# Designing a nanobody against a Paenibacillus protein

The target is the dinitrogenase iron-molybdenum cofactor biosynthesis domain-containing protein from Paenibacillus.

Target sequence: MKIAFASNGGRTLDCHFGQCTAFAIFEFGEKGYRLLETRTLPVLQEETEECDKFQQRVDQIRDCTVLFVVKIGGDAVKKVLEAGIILLQSEQGSEIVPQLDQLRLMLKERPPLWLVKALNKGK

Starting nanobody, numbered sequentially along its chain: EVQLLESGGGEVQPGGSLRLSCAASGFTFSSYAMSWYRQAPGKQREWVSTISTDGSTDYAESVKGRFTISRDNAKNTLYLQMSSLRAEDTAVYYCARMVRFRVGTSIVILLDVWGQGTLVTVKP

Predicted structure:
Amino acid sequence: MKIAFASNGGRTLDCHFGQCTAFAIFEFGEKGYRLLETRTLPVLQEETEECDKFQQRVDQIRDCTVLFVVKIGGDAVKKVLEAGIILLQSEQGSEIVPQLDQLRLMLKERPPLWLVKALNKGK
Amino acid sequence: EVQLLESGGGEVQPGGSLRLSCAASGFTFSSYAMSWYRQAPGKQREWVSTISTDGSTDYAESVKGRFTISRDNAKNTLYLQMSSLRAEDTAVYYCARMVRFRVGTSIVILLDVWGQGTLVTVKP
């Protein structure tokens, strides 16, 4: 499955979903994980409506089953869930690789149902 | 088994009203936020309304003032009262259970259970 991280720097969760300049996209599964690509978000014009802005960002990650963010507003949450994406909201400055390692450990030991379903949906 | 079952859909004229119900079973209904979503033919699924465990409500801008979400925790039932219906409200309406829980230092948010949907048709 694909996992998106809202990250400007590519190492930490460092930005609000509505203001991030990039998504780091990882492939994740039973064999582990790897960075697939960094998706740079288009420069948005100031006159772009907030709801259109969130929709454009969600459209960039529709192929992902999980999104990690540090901050996300209620309107954007609705758009993410609308797309069938599982949202993980982490603490400011959380590192991406430790989050992936935690998911991998959960998958190896006692995988929660939501993680099993996410892996199956992504196959 | 956790189940959601929508009912109350049907055909209505513009300006008409319908009340949708979502019967919940297999879980402690009062402990979950609940949402209505809709999907028009050929369109992406769209959020309509959410009701929290404390009774707080939120609505999509397109339905504010026309739709009212409510819940009856004693009957394990979610409702959507729709009024002033328009052709653009034609869709299959789904109820969904929202879950929010902690995993490590992160909070997981997802819609983990969906109903089968009920069709609402607003005739031109």
């Amino acid at each position: 499955m694909k996992i998106a991280f809202a990250s400007n720097g590519g190492r930490t969760l460092d930005c609000h979903f509505g203001q991030c300049t990039a998504f780091a996209i990882f492939e994740f599964g039973e064999k582990g994980y790897r960075l697939l690509e960094t998706r740079t978000l288009p420069v948005l014009q100031e006159e772009t409506e907030e709801c259109d802005k969130f929709q454009q960002r969600v459209d960039q990650i529709r192929d992902c089953t999980v999104l990690f963010v540090v901050k996300i507003g209620g309107d954007a949450v609705k758009k993410v869930l609308e797309a069938g994406i599982i949202l993980l909201q982490s603490e400011q400055g959380s590192e991406i690789v430790p989050q992936l390692d935690q998911l991998r450990l959960m998958l190896k030991e006692r995988p929660p149902l939501w993680l099993v379903k996410a892996l199956n949906k992504g196959k | 088994e956790v189940q959601l079952l929508e009912s109350g859909g049907g055909e209505v004229q513009p300006g008409g009203s319908l009340r949708l119900s979502c019967a919940a079973s297999g879980f402690t209904f009062s402990s979950y936020a609940m949402s209505w979503y809709r999907q028009a033919p050929g369109k992406q699924r769209e959020w309509v309304s959410t009701i929290s465990t404390d009774g707080s409500t939120d609505y999509a801008e397109s339905v504010k003032g026309r739709f009212t979400i409510s819940r009856d925790n004693a009957k394990n039932t979610l409702y959507l009262q729709m009024s002033s219906l328009r052709a653009e409200d034609t869709a299959v309406y789904y109820c969904a259970r929202m879950v929010r829980f902690r995993v490590g230092t992160s909070i997981v948010i997802l819609l983990d259970v969906w109903g089968q949907g009920t069709l609402v048709t607003v005739k031109p």

All structures and binding effects described here come from computation rather than measurement.

## Design 1: T105→H and L111→V

With T105→H and L111→V, both in the CDR3 loop, the binder is predicted to bind about as tightly as the starting sequence. Histidine rests against target E91, as threonine does. The shorter valine largely withdraws from target L81, while binder M98 gains contact with that leucine and binder W47 packs against target E82, perhaps compensating. The starting sequence remains the template, the best design so far, on which the next is built.

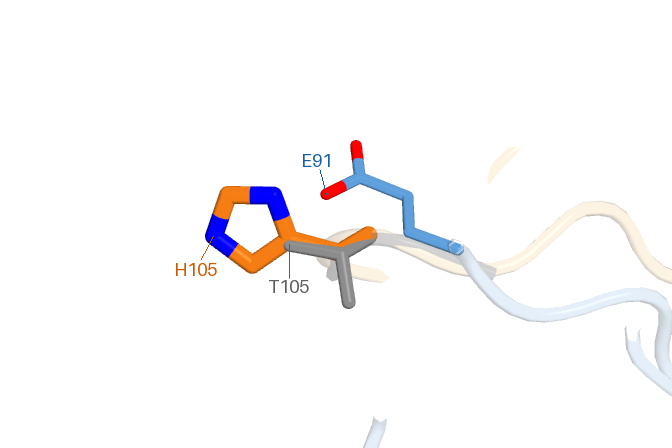
T105→H beside target E91, with the old side chain gray, the new one orange and the target blue. Throughout, dashed lines are the polar contacts of just the one model drawn; some don't hold up in repeat predictions, and the text doesn't count them.

## Design 2: D58→P and D112→L

Versus the template, the variant with D58→P and D112→L is predicted to be a far weaker binder. In the template, CDR2 residue D58 forms a salt bridge with target K78, despite lying near the like charge of target D75. CDR3 residue D112 only grazes target K117. The variant cannot be placed reliably on the target. Losing the salt bridge may contribute, but the two effects cannot be separated.

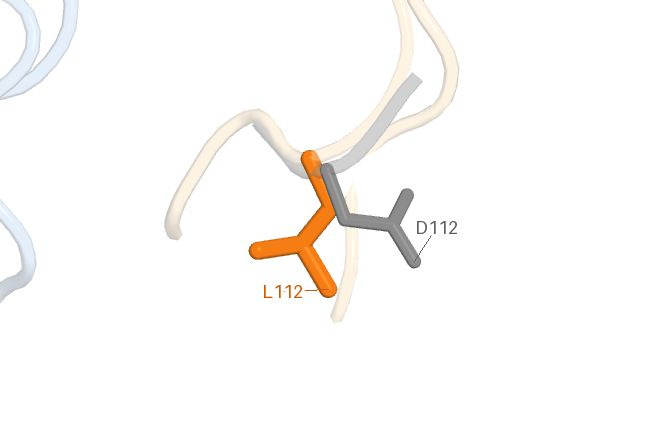
D112→L, with the variant laid onto the template's pose and no target residue close enough to draw.

## Design 3: S106→P and V108→L

Modelling places S106→P with V108→L, both in CDR3, far below the template. Serine hydrogen-bonds to target S90 and Q99, whereas proline, lacking a hydroxyl, only packs against target L88 and S90. Leucine keeps valine's contacts with target L88 and W114, but binder F101 loses its contact with W114. The missing hydrogen bonds, proline's rigidity or leucine's bulk could each be responsible.

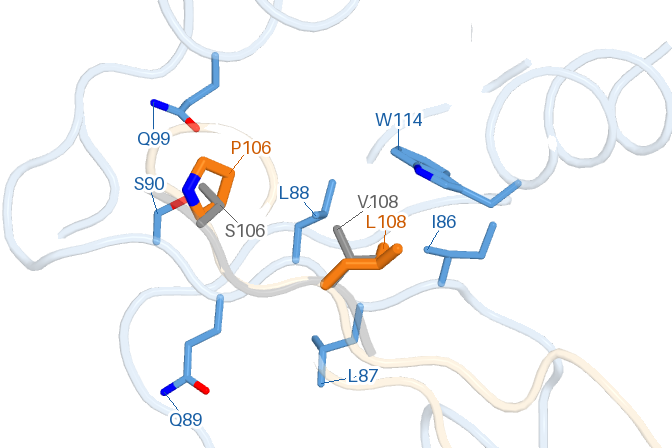
S106→P and V108→L with target I86 through S90, Q99 and W114.

## Design 4: I107→A

With I107→A, the binder is expected to bind less tightly. This CDR3 residue forms a backbone-to-backbone hydrogen bond with target Q89, and alanine keeps it, so the contacts do not explain the loss. One possibility is that β-branched isoleucine better supports the extended conformation typical of such pairing.

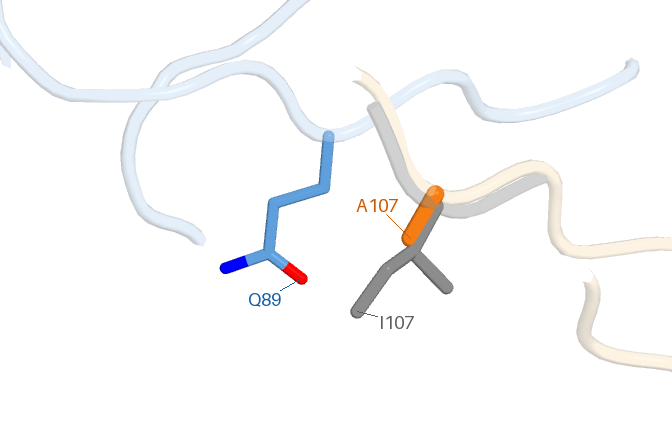
I107→A beside target Q89.

## Design 5: L111→I

Versus the template, the L111→I variant is modelled as a roughly equal binder. Both side chains lie against target L81. They share size and hydrophobicity, and this contact seems tolerant of where the chain branches. The template keeps its leucine.

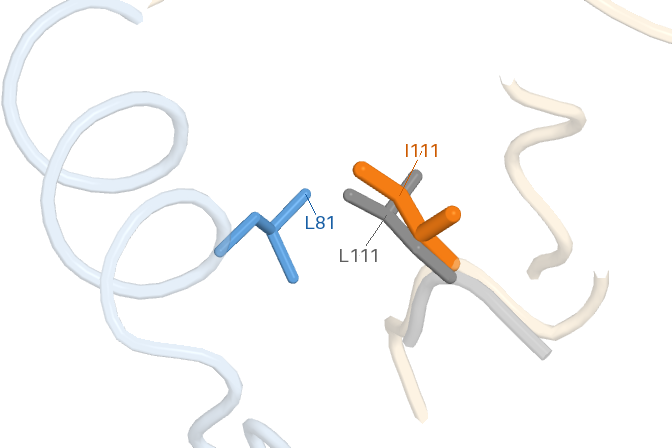
L111→I beside target L81.

## Design 6: V108→Y and I109→H

The prediction for V108→Y with I109→H falls far below the template, and yields no dependable binding pose. In the template's CDR3, V108 sits against target L88 and W114, while I109 touches target L81 and L87 and pairs with the L87 backbone. These nonpolar surfaces probably accommodate rings bearing polar groups poorly, although neither replacement is tested alone.

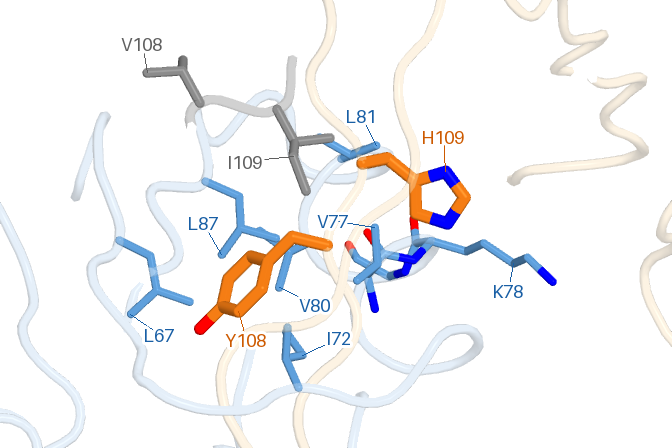
V108→Y and I109→H laid onto the template's pose, near target residues including V77, K78, L81 and L87.

## Design 7: S106→D and L111→Y

With S106→D and L111→Y, predicted binding is much weaker, and the pose is too uncertain to assign new contacts. Aspartate introduces a charge where neutral serine bonds to target S90 and Q99. Tyrosine puts a large ring where leucine meets target L81. The cost might come from stripping water off the charge, from crowding, or both.

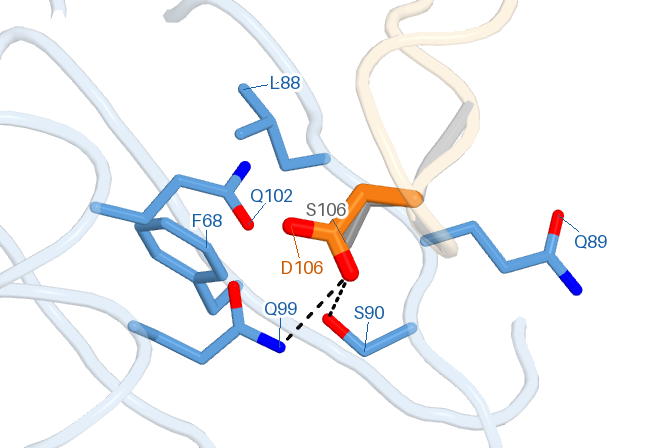
S106→D among target F68, L88, Q89, S90, Q99 and Q102.

## Design 8: V108→P

Versus the template, the V108→P variant is computed to be a far weaker binder, with no trustworthy pose. Valine contacts target L88 and W114, and its neighbours, binder I107 and I109, both bond to the target's backbone. Proline restricts backbone rotation and lacks an amide hydrogen, so it plausibly distorts this strand-like segment as well as altering its packing.

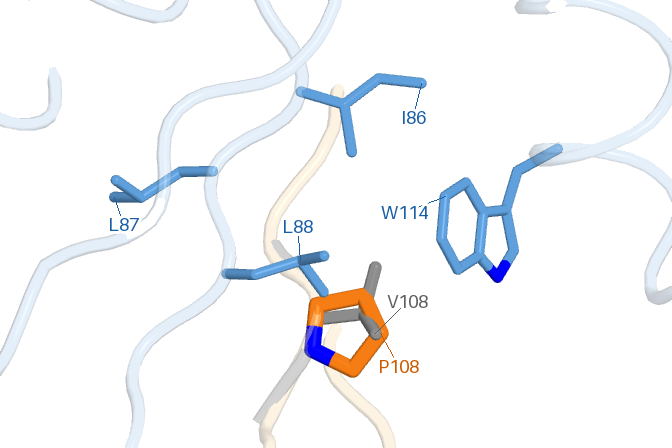
V108→P with target I86, L87, L88 and W114.

## Design 9: F101→L and S106→T

Modelling ranks F101→L with S106→T above the template. Threonine keeps the hydrogen bond to target S90, loses the one to Q99, and gains packing against target L88, plausibly through its extra methyl group. In CDR3, L101 only brushes target W114, where phenylalanine packs, but binder L110 now meets that tryptophan. Neither replacement can be credited alone, and both carry forward into the new template.

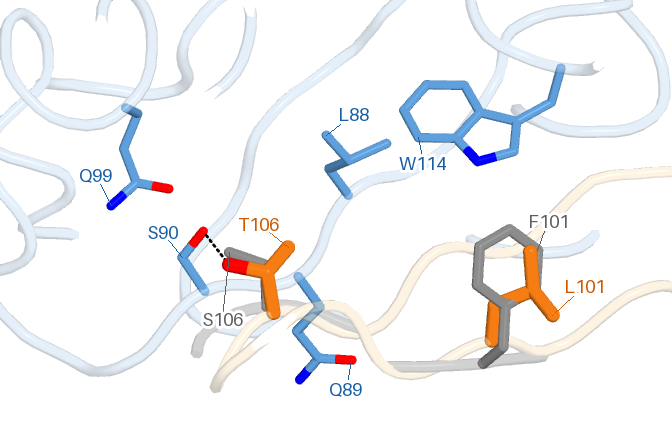
S106→T and F101→L with target L88, Q89, S90, Q99 and W114.

## Design 10: T105→Y and I107→F

With T105→Y and I107→F, the binder is predicted to bind less tightly than the new template. Position 105 still leans on target E91, and position 107 retains its backbone bond to target Q89, so the contacts offer no explanation. Both replacements exchange a compact β-branched residue for an aromatic one without gaining a partner.

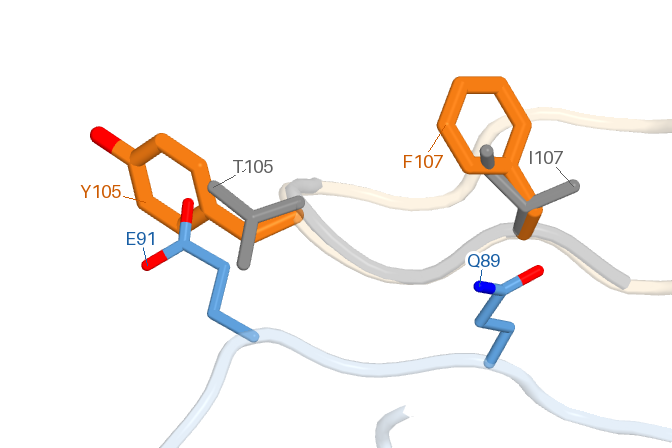
I107→F and T105→Y beside target Q89 and E91.

## Design 11: V103→R and I107→Y

Versus the template, the variant with V103→R and I107→Y is expected to be the weaker binder. Arginine keeps this CDR3 position's contact with target M106 and adds a hydrogen bond to target Q102. Tyrosine preserves the backbone bond to target Q89. The cause is not evident from these contacts, though the result fits a preference for isoleucine at 107.

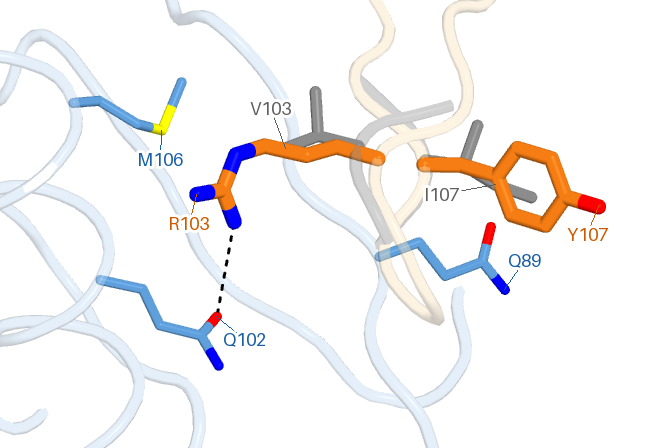
V103→R and I107→Y with target Q89, Q102 and M106.

## Design 12: T105→S and T106→H

The computation places T105→S with T106→H below the template. Serine maintains the contact with target E91. Histidine gives up threonine's packing on target L88 but reaches F68, S90 and Q99, hydrogen-bonding to the latter two. Leaving L88, or losing β-branching at 105, may outweigh these gains. A wider set of contacts does not guarantee a better prediction.

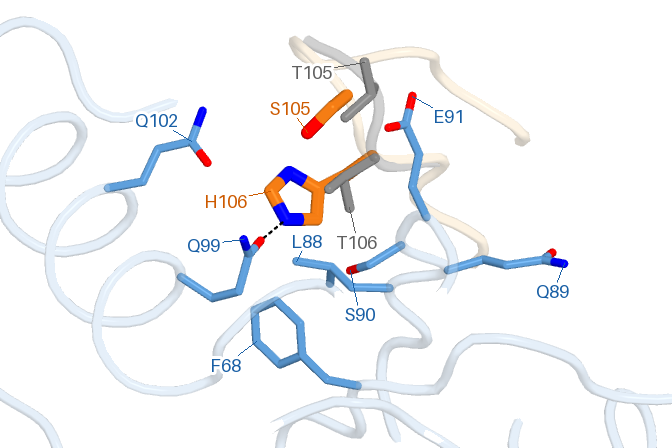
T106→H and T105→S among target residues including F68, L88, S90, E91 and Q99.

## Design 13: I109→K

With I109→K, modelled binding is far weaker, and no reliable pose emerges. Isoleucine nestles against target L81 and L87, leucines that offer nothing to offset lysine's charge. That mismatch could also unsettle the backbone bond to target L87. Because this replacement stands alone, it suggests more directly than design 6 that position 109 needs a nonpolar side chain.

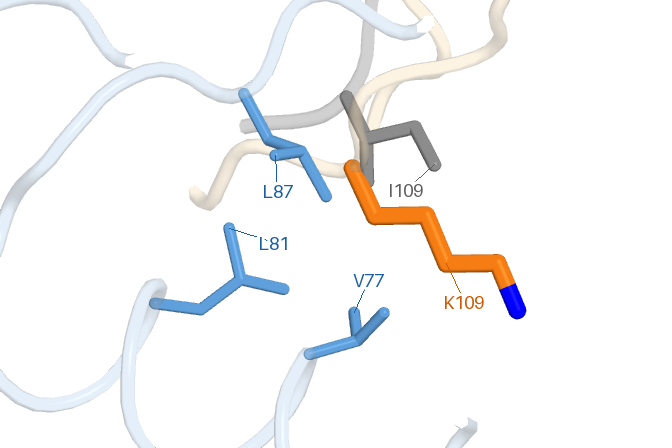
I109→K laid onto the template's pose, with target V77, L81 and L87.

## Design 14: I107→W and V108→L

Versus the template, the variant with I107→W and V108→L is predicted to bind much more weakly. The backbone bond from 107 to target Q89 survives, as does the packing of 108 against target L88 and W114, but binder L110 loses W114. Design 3 also combines V108→L with a neighbour's loss of W114. Leucine may therefore be too large here, though neither design isolates it.

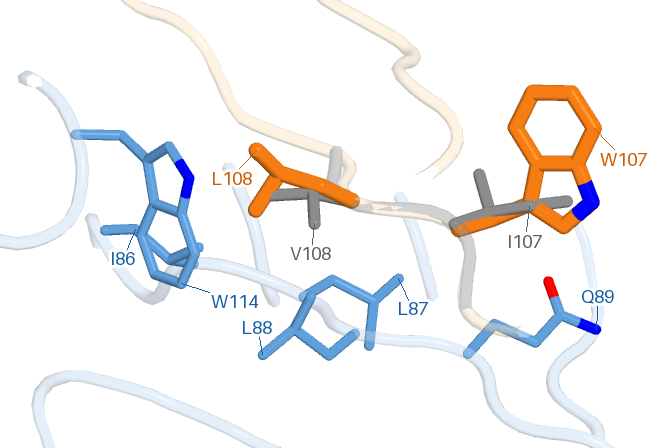
V108→L and I107→W with target I86 through Q89 and W114.

## Design 15: T106→W

Modelling puts T106→W above the template. Threonine reaches only target L88 and S90. Tryptophan packs against both and extends to target F68 and the helix residues Q99, Q102, L103 and M106, while its hydrogen bond goes to Q99 in place of S90. The broad indole probably fills a partly hydrophobic recess between strand and helix, and unlike histidine it retains L88. This replacement joins the template.

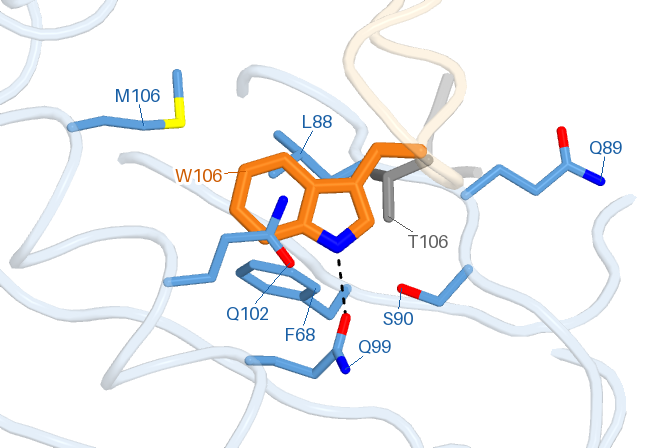
T106→W among target F68, L88, Q89, S90, Q99, Q102 and M106.

## Design 16: D58→G

With D58→G, the binder is expected to hold the target less tightly. Aspartate's salt bridge to target K78 disappears, and glycine makes no consistent contact. The charge pair thus seems useful, although added flexibility in CDR2 could also contribute.

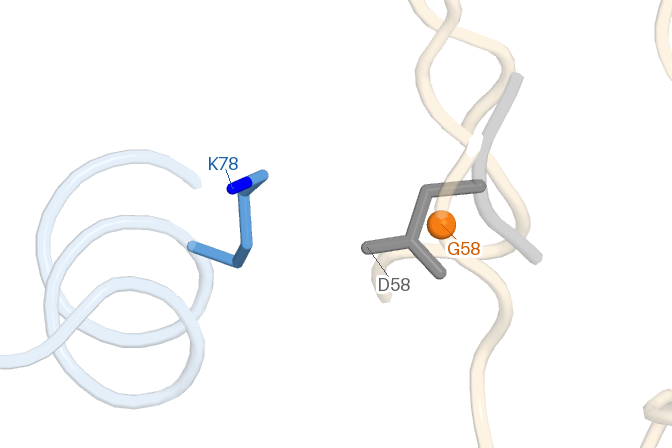
D58→G beside target K78.

## Design 17: D58→N and T105→R

Versus the template, the variant with D58→N and T105→R is computed to be the weaker binder. Asparagine resembles aspartate in size but lacks its charge, and the salt bridge to target K78 dwindles to a glancing contact. Arginine keeps the packing against target E91 and adds a salt bridge to it. The new charge pair may fail to repay the lost one, or arginine may carry its own cost.

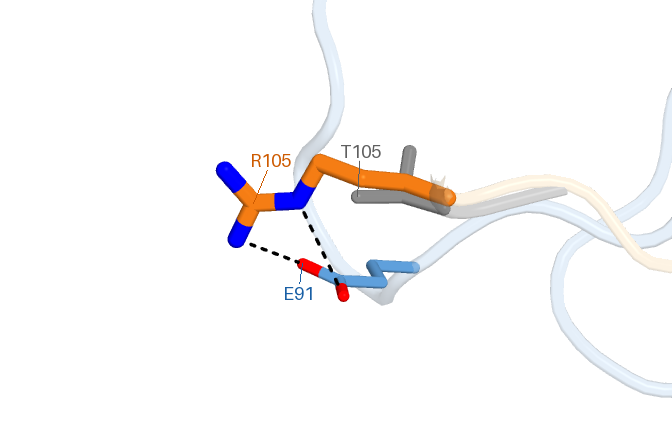
T105→R beside target E91.

## What this target wants from a binder

The best design overall is design 15, which carries F101→L and S106→W relative to the start. It is predicted to bind better than the starting nanobody, with moderate confidence in its modelled interface.

Final sequence: EVQLLESGGGEVQPGGSLRLSCAASGFTFSSYAMSWYRQAPGKQREWVSTISTDGSTDYAESVKGRFTISRDNAKNTLYLQMSSLRAEDTAVYYCARMVRLRVGTWIVILLDVWGQGTLVTVKP

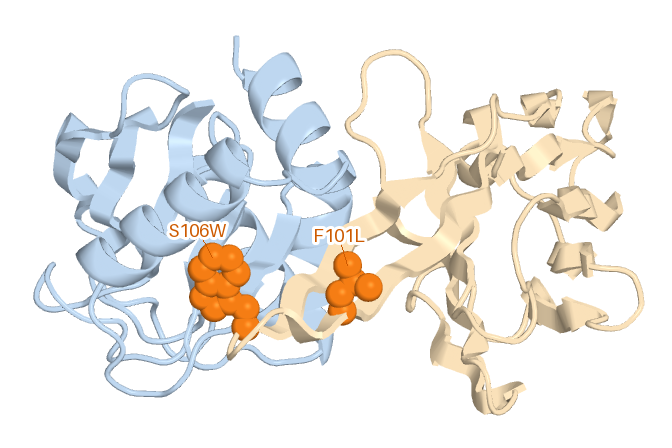
The final complex, with the target pale blue, the binder pale orange and side chains that differ from the start as orange spheres.

The predictions favor a CDR3 that pairs through the backbones of 107 and 109 with target Q89 and L87. Isoleucine is preferred at 107, compact valine at 108 against target L88 and W114, and nonpolar isoleucine at 109 against target L81 and L87. Tryptophan at 106, combining broad packing with a hydrogen bond, gives the only gain traceable to a single replacement.

Around this core, binder V103 meets target M106, binder L110 covers target I86 and W114, and either leucine or isoleucine at 111 suits target L81. Aspartate is favored at 58, opposite target K78. The binder's framework residues Y37, Q44 and W47 contact target R62, K78 and E82 between them, but are never varied.

The predictions disfavor proline at 108, lysine at 109, alanine at 107 and removal of the charge at 58. Aromatics at 107 and larger residues at 108 also look unfavorable, though that evidence comes only from paired replacements.